Nanobody design against the UPF0250 protein DD827_04520

A tyrosine on a helix is the landmark of this site on DD827_04520, a UPF0250 protein from Gammaproteobacteria. Around it lie hydrophobic strand residues, two phenylalanines and an acidic stretch near the N-terminus. The binder is a 114-residue nanobody. Structures and effects on binding are computed, and none has been checked by experiment.

Target sequence: MTEETENCEEDTLFEFPCEFPIKVMGADQEKLSEVLREALQQHSPECVDREFTLRPSSKGRFVGITVTITATSKPQLDAIYQALSDSKEVLVAL

Starting nanobody: QVQLVETGGGLVQPGGSLRLSCTASGFIFRAKSMTWYRQAPGKQRELVAVITGIIDFPNYTDSVRGRFTISRDNTKNMVYLQMNSLKPEDTAVYYCNVWDSDSWGQGTQVTVSS

Predicted starting complex, target first:
């Protein structure tokens, strides 16, 4: 029996575990990637090797990185976002 | 279609406080990151704060960190910006939006003047 992981971005009841897309923006792609991997290593180690999707800003000054993780709780997500917010390499975390 | 209505602006002395409100419609509010931007005369619109969808995590630019607080009420589809310790350089029209939307409301004027 196959059970699909619920998408956290839908307009339905928010339940864990779910697939959660984390998006961060910053100026330096390599440093931004390192900060994101470190946050995952600390708080979602099972997802540390997940694929990053990169997209430059329309003006080319910034890069966006998206990684989708299997989120297991709100405290876990809060910890990830706090680590990202504490970094000077992160312009915004969405 | 996305609709945004900002309220709560006004004239305040330096060091004062204001609370801005934003009513949002036309999209699934709870799932979307919401933003506050501001635009001072003769300047480009700049990001002020973001609150994520789902987990409600707040982000701030350095110029307002520690002074401003973004929050949301997912039952009322509202976003707030509590502005404390206001400075003359905070004078601007403030806009809320959903992240990456091209739809803008009229904004609400905040003027900080002695």

Numbering runs sequentially along each chain, without an antibody scheme. At the start, CDR2 makes most of the contacts, with T52, I55 and F57 surrounding that tyrosine, the target's Y81. CDR1 faces the acidic stretch, and W99 in CDR3 rests on the target's L94. Each design mutates the running best, initially this starting nanobody, and is compared with it.

S33N/V50R is predicted to bind far worse, and the model cannot place it reliably. In the starting nanobody, S33 in CDR1 grazes the target's L94, while V50 in CDR2 sits against V92. A long, charged arginine probably suits this hydrophobic strand poorly, although the asparagine may contribute too.

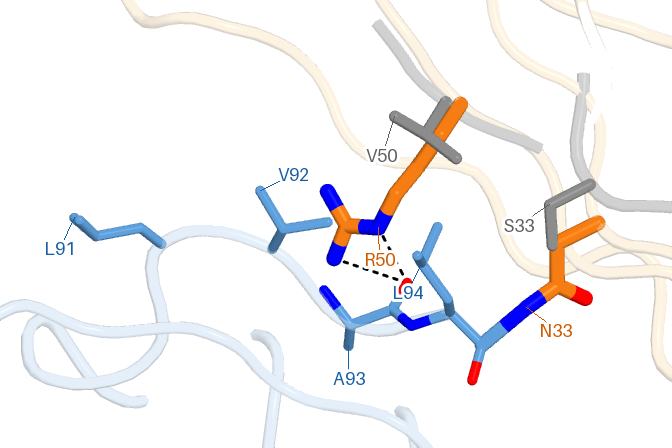
S33N/V50R near target L91 to L94, with old side chains gray, new ones orange and target residues blue. Throughout, dashed lines are the polar contacts of just the one model drawn; the text counts only contacts that most of the models share.

I28Y/R30W, both in CDR1, leaves predicted affinity about the same. Y28 reaches the target's T12, where I28 has no steady contact. W30 keeps the contact of R30 with target F14 and adds D11, but gives up T12 and the hydrogen bond to its backbone. Gains and losses may cancel, and neither mutation is kept.

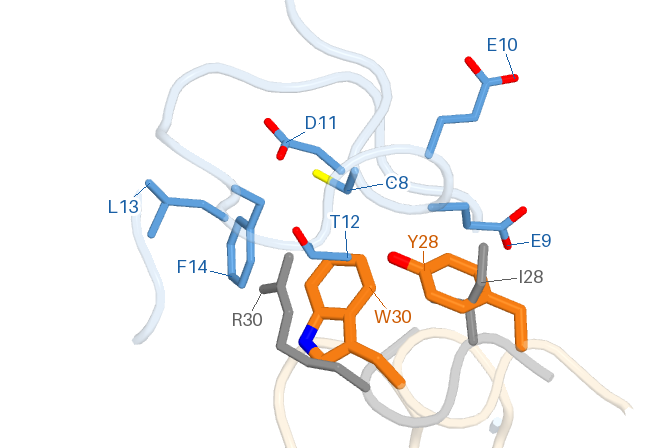
I28Y/R30W beside target residues C8 to F14.

With I28M/I55S, predicted affinity decreases sharply, and no dependable binding mode emerges. I28 has no regular partner, whereas I55 lies against the target's K74, L77 and Y81 and hydrogen-bonds to K74 through its backbone. Replacing that hydrophobic bulk with a small, polar serine is the likelier cause.

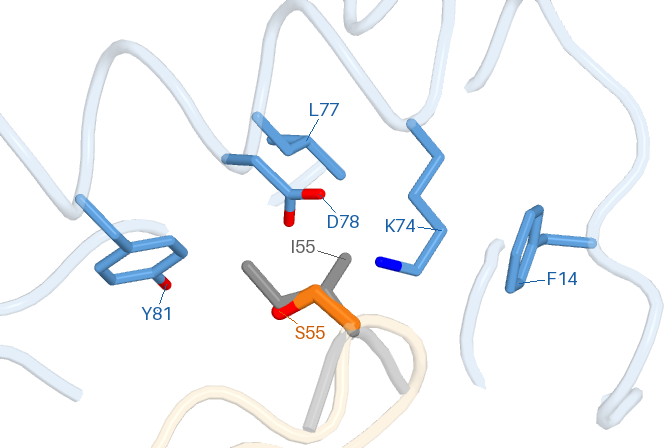
I55S with target F14, K74, L77, D78 and Y81.

F57E is predicted to be severely damaging. The nanobody's F57 lies along the target helix at Y81, Q82 and S85, and with glutamate the position of the binder becomes uncertain. The mutation removes a broad aromatic surface and puts negative charge near the target's D78, both plausible costs.

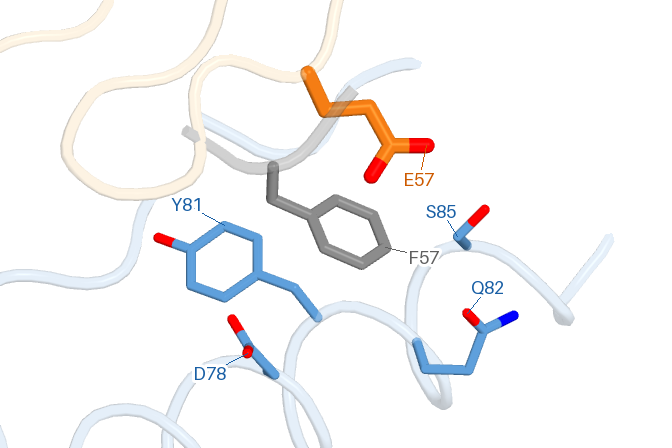
F57E with target D78, Y81, Q82 and S85.

I54Y/F57L is computed to be strongly unfavorable, with no trustworthy model of the complex. It enlarges the CDR2 residue that touches the target's C8, F14 and F20 while removing the ring beside Y81. Either change could be responsible, and this pair alone cannot separate them.

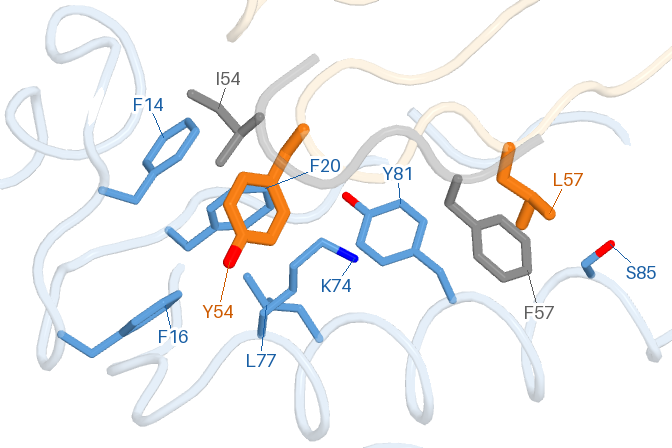
I54Y/F57L among target F14, F20, L77, Y81 and S85.

I54V/W99E is predicted to be tolerated, with no clear gain. The shorter V54 keeps the target's F14 and F20 but loses C8. E99 trades the tryptophan's contact with L94 for a salt bridge to target K23, and the nanobody's R30 forms another with D11. The tryptophan thus looks replaceable, but the starting nanobody remains the running best.

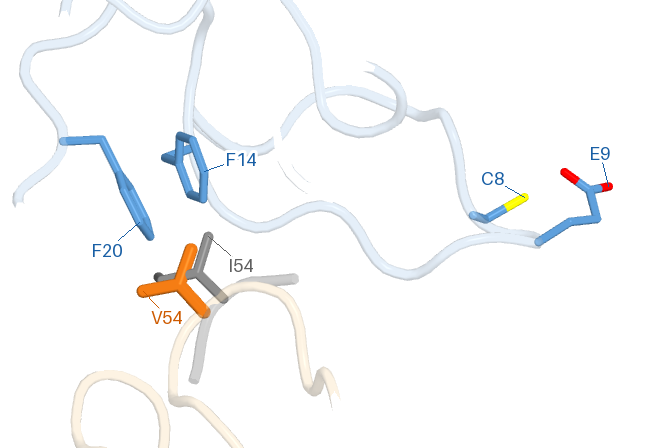
I54V with target C8, E9, F14 and F20.

R30H/I55V is predicted to bind worse. H30 has no steady contact, losing the arginine's hold on the target's T12 and F14. V55 touches F20 and L77 but no longer reaches K74 or Y81. Both positions give up contacts, so the cost may be shared.

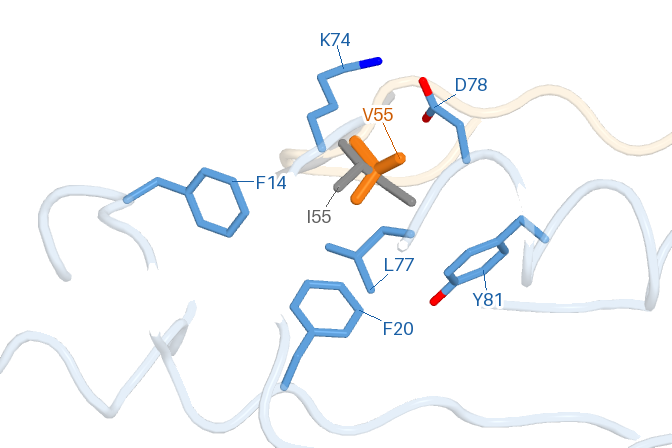
I55V with target F14, F20, K74, L77 and Y81.

Predicted affinity decreases steeply for S33F/I54T, which the model cannot dock with any certainty. Phenylalanine may be too large where S33 just reaches the target's L94. Threonine, meanwhile, brings a hydroxyl to the spot where I54 meets the rings of target F14 and F20.

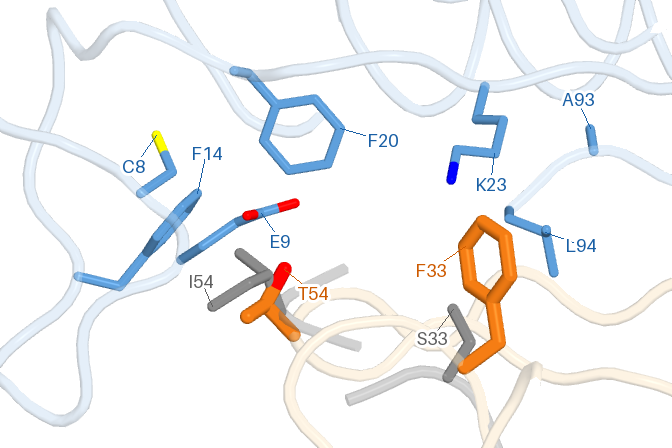
S33F/I54T laid onto the earlier design's pose, near target F14, F20, K23 and L94.

G53R/I54Y is predicted to bind better and becomes the running best. G53 has no steady contact, but R53 lies against the target's F20 and P21 and hydrogen-bonds to the P21 backbone. Y54 keeps the isoleucine's contacts with C8 and F14, leaves F20, and adds hydrogen bonds to the backbone of C8 and D11. Both side chains combine a nonpolar surface with a polar tip, which seems to suit aromatic rings lying next to exposed backbone. The result also casts suspicion on F57L in the earlier I54Y/F57L pair.

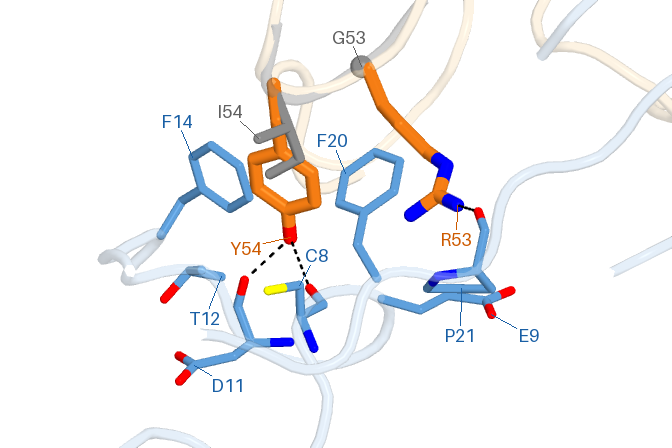
G53R/I54Y with target C8, D11, F14, F20 and P21.

Predicted affinity increases with I28N/T52V, and both mutations are carried forward. In the running best I28 touches the target's T12, which N28 only brushes. V52 meets Y81 and L94 just as T52 does, but with a methyl in place of the hydroxyl, plausibly a better match for these largely nonpolar neighbors. The nanobody's F57 also gains contact with D78, and its N59 with A93. Neither mutation is tested alone.

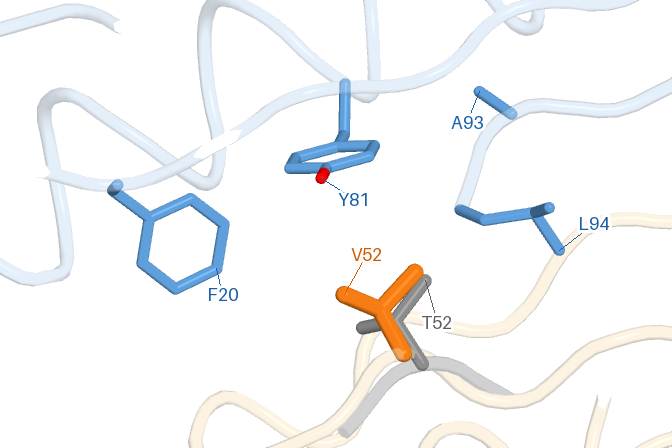
T52V with target F20, Y81, A93 and L94.

S33D/V52E is computed to be highly unfavorable, and its placement on the target is unreliable. Both positions border the target's L94, and V52 also touches Y81. Burying carboxylates here would strip them of water, a cost that the nearby target K23 apparently does not repay.

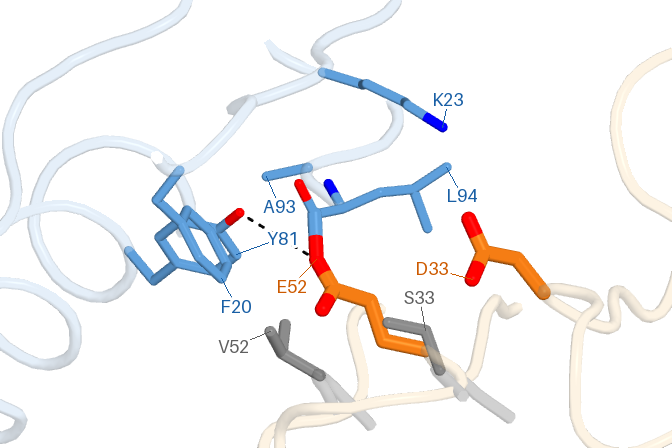
S33D/V52E with target F20, K23, Y81 and L94.

I55Q is predicted to bind much worse. Glutamine still reaches the target's K74, L77 and Y81, and even adds D78 and a backbone hydrogen bond to K74, but it loses F14. Its neighbors also lose contacts: R53 with target E9, Y54 with the D11 backbone and F57 with D78. A polar amide seems a poor substitute for isoleucine here, even when it touches much the same residues.

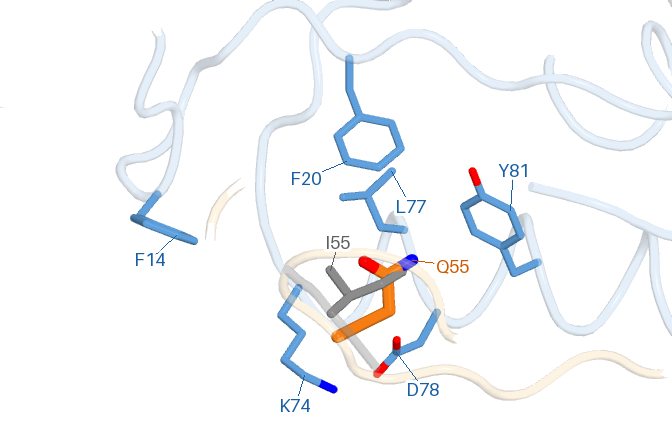
I55Q with target F14, K74, L77, D78 and Y81.

Y54G causes a large decrease in predicted affinity. The tyrosine's hydrogen bonds to the backbone of target C8 and D11 disappear, and glycine only skims L13 and F14. This single mutation supports a substantial role for the side chain, though glycine may also loosen CDR2.

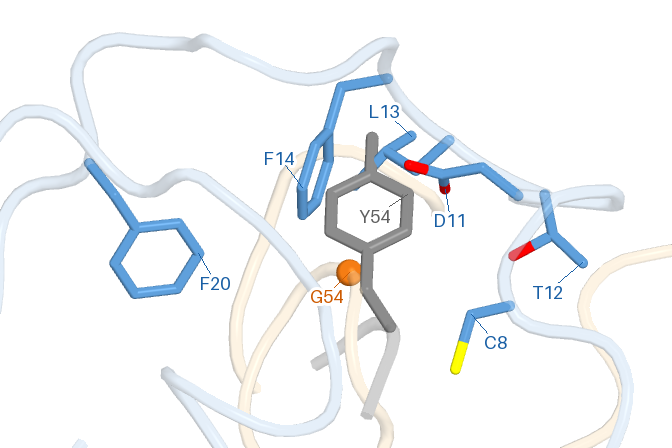
Y54G with target C8, D11, L13, F14 and F20.

R53Y/F57L is predicted to be very damaging, and the model finds no convincing arrangement. In the running best, R53 touches the target's E9 and F20 and hydrogen-bonds to the C8 backbone, while F57 covers D78, Y81 and Q82. The pair removes a positive charge beside the acidic stretch and a ring from the helix, so the loss cannot be assigned to just one.

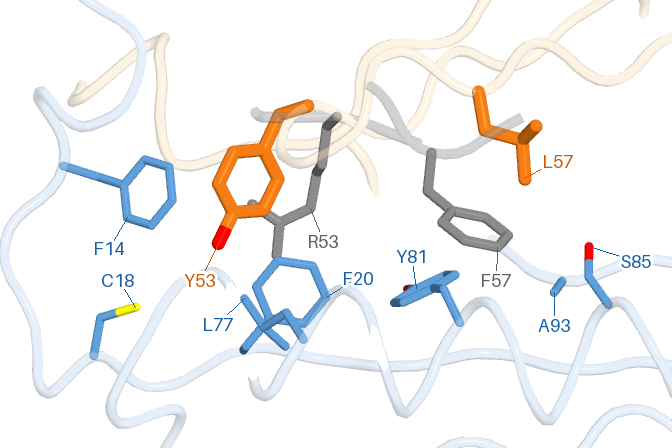
R53Y/F57L among target F14, F20, L77, Y81 and S85.

R53G, a return to the starting residue, is predicted to bind worse. Glycine makes only slight contact with the target's F20 and loses C8 and E9. With Y54 still present, this isolates a contribution from the arginine, probably through its reach and its charge.

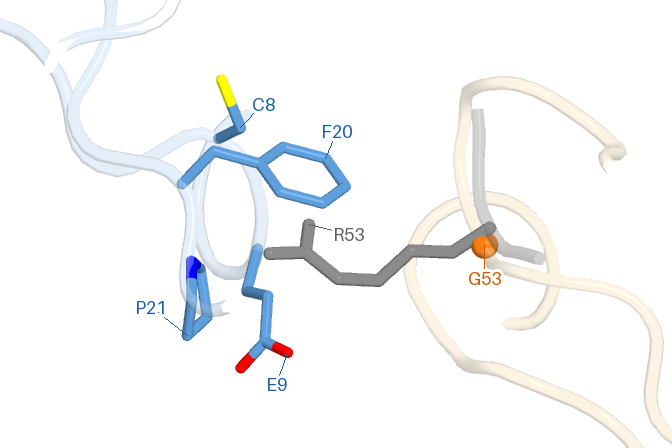
R53G with target C8, E9, F20 and P21.

F57L alone is computed to be strongly unfavorable. Leucine retains the target's Y81 but loses D78 and Q82, and the nanobody shifts position. R53 then loses target E9, and Y54 loses its side-on contact with C8 and its hydrogen bond to D11. Hydrophobicity alone appears insufficient: the flat ring may set the register of the whole loop. F57L could therefore account for much of the predicted damage in both pairs that contain it.

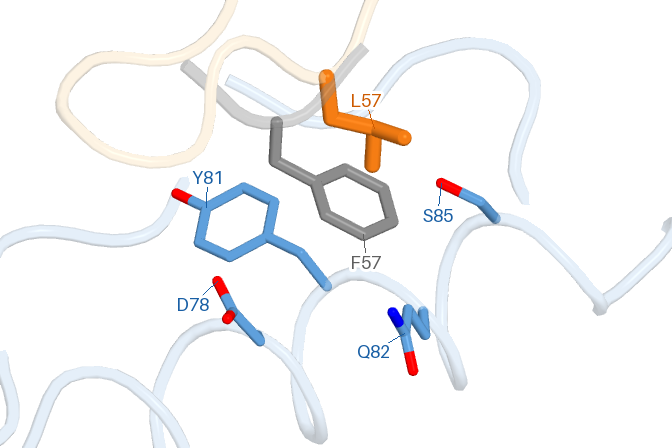
F57L with target D78, Y81, Q82 and S85.

For I55V/N59S, predicted affinity decreases greatly. V55 retains the target's F14, K74 and L77, with a backbone hydrogen bond to K74, but again falls short of Y81. S59, also in CDR2, loses the asparagine's hydrogen bond to the A93 backbone and merely brushes S85. The nanobody's Y54 loses C8 as well. Shortening both side chains probably loosens the grip on helix and strand together.

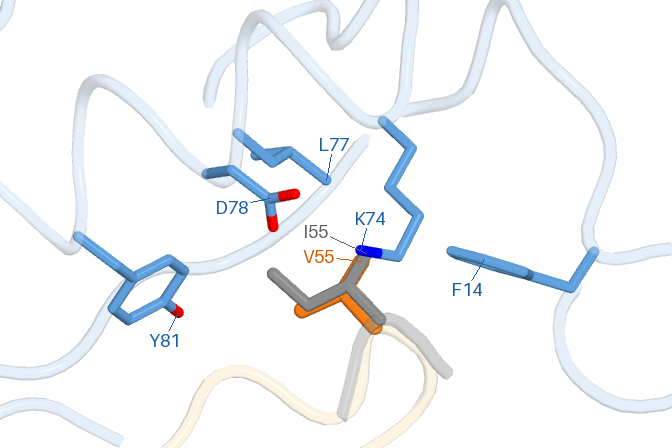
I55V with target F14, K74, L77, D78 and Y81.

W99D is predicted to be advantageous and is kept. The tryptophan lies against the target's M25 and L94, whereas aspartate hardly reaches L94. The framework gains contacts, Q44 with target K59 and L47 with M25, while Y54 loses its hydrogen bond to D11. Removing the bulky ring may let the framework settle closer. Negative charge near target K23 could help, but D99 shows no salt bridge, so its own contacts do not explain the gain.

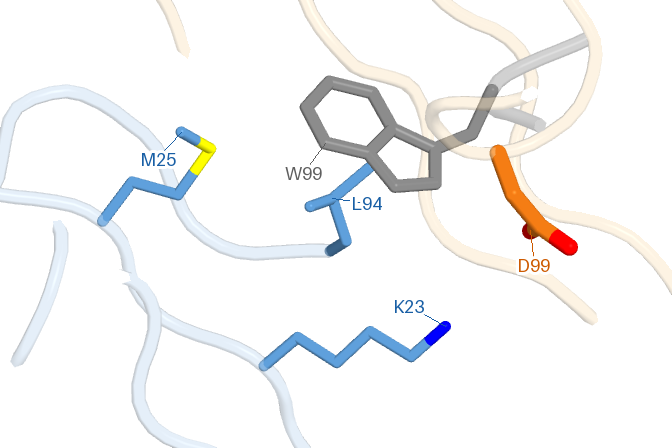
W99D with target K23, M25 and L94.

This last design is the overall best. It carries I28N/T52V/G53R/I54Y/W99D, has a confidently modeled interface and is predicted to bind far better than the starting nanobody.

Final nanobody: QVQLVETGGGLVQPGGSLRLSCTASGFNFRAKSMTWYRQAPGKQRELVAVIVRYIDFPNYTDSVRGRFTISRDNTKNMVYLQMNSLKPEDTAVYYCNVDDSDSWGQGTQVTVSS

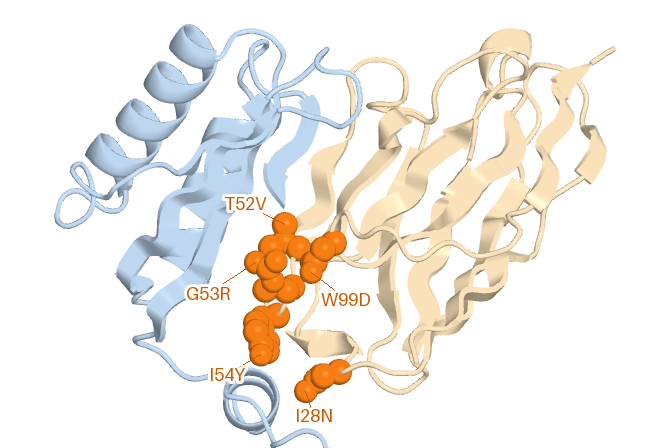
The final complex, with the target pale blue, the binder pale orange and side chains that differ from the start as orange spheres.

The predictions favor a binder whose CDR2 encloses the target's Y81 with hydrophobic side chains: valine at 52, isoleucine at 55 and phenylalanine at 57. Next to these, they favor arginine at 53 and tyrosine at 54, which cover target F20 and F14 and hydrogen-bond to exposed backbone. Those bonds vary between models, ending at P21 and E10 in the final one, so the ability to reach backbone may matter more than a particular partner.

Along the target strand from L91 to L94, the favored design uses the nonpolar L47 and V50, a small S33, and N59 bonded to the A93 backbone. The edges look more forgiving: position 28 accepts several side chains, with N28 finally hydrogen-bonding to target D11, and at 99 a small acidic residue is favored over tryptophan. The predictions argue against glycine at 53 or 54, glutamine at 55, and leucine or glutamate at 57. On the weaker evidence of paired mutations, they also discourage a shorter residue at 55 or 59, charge at 50 or 52, and bulk or charge at 33.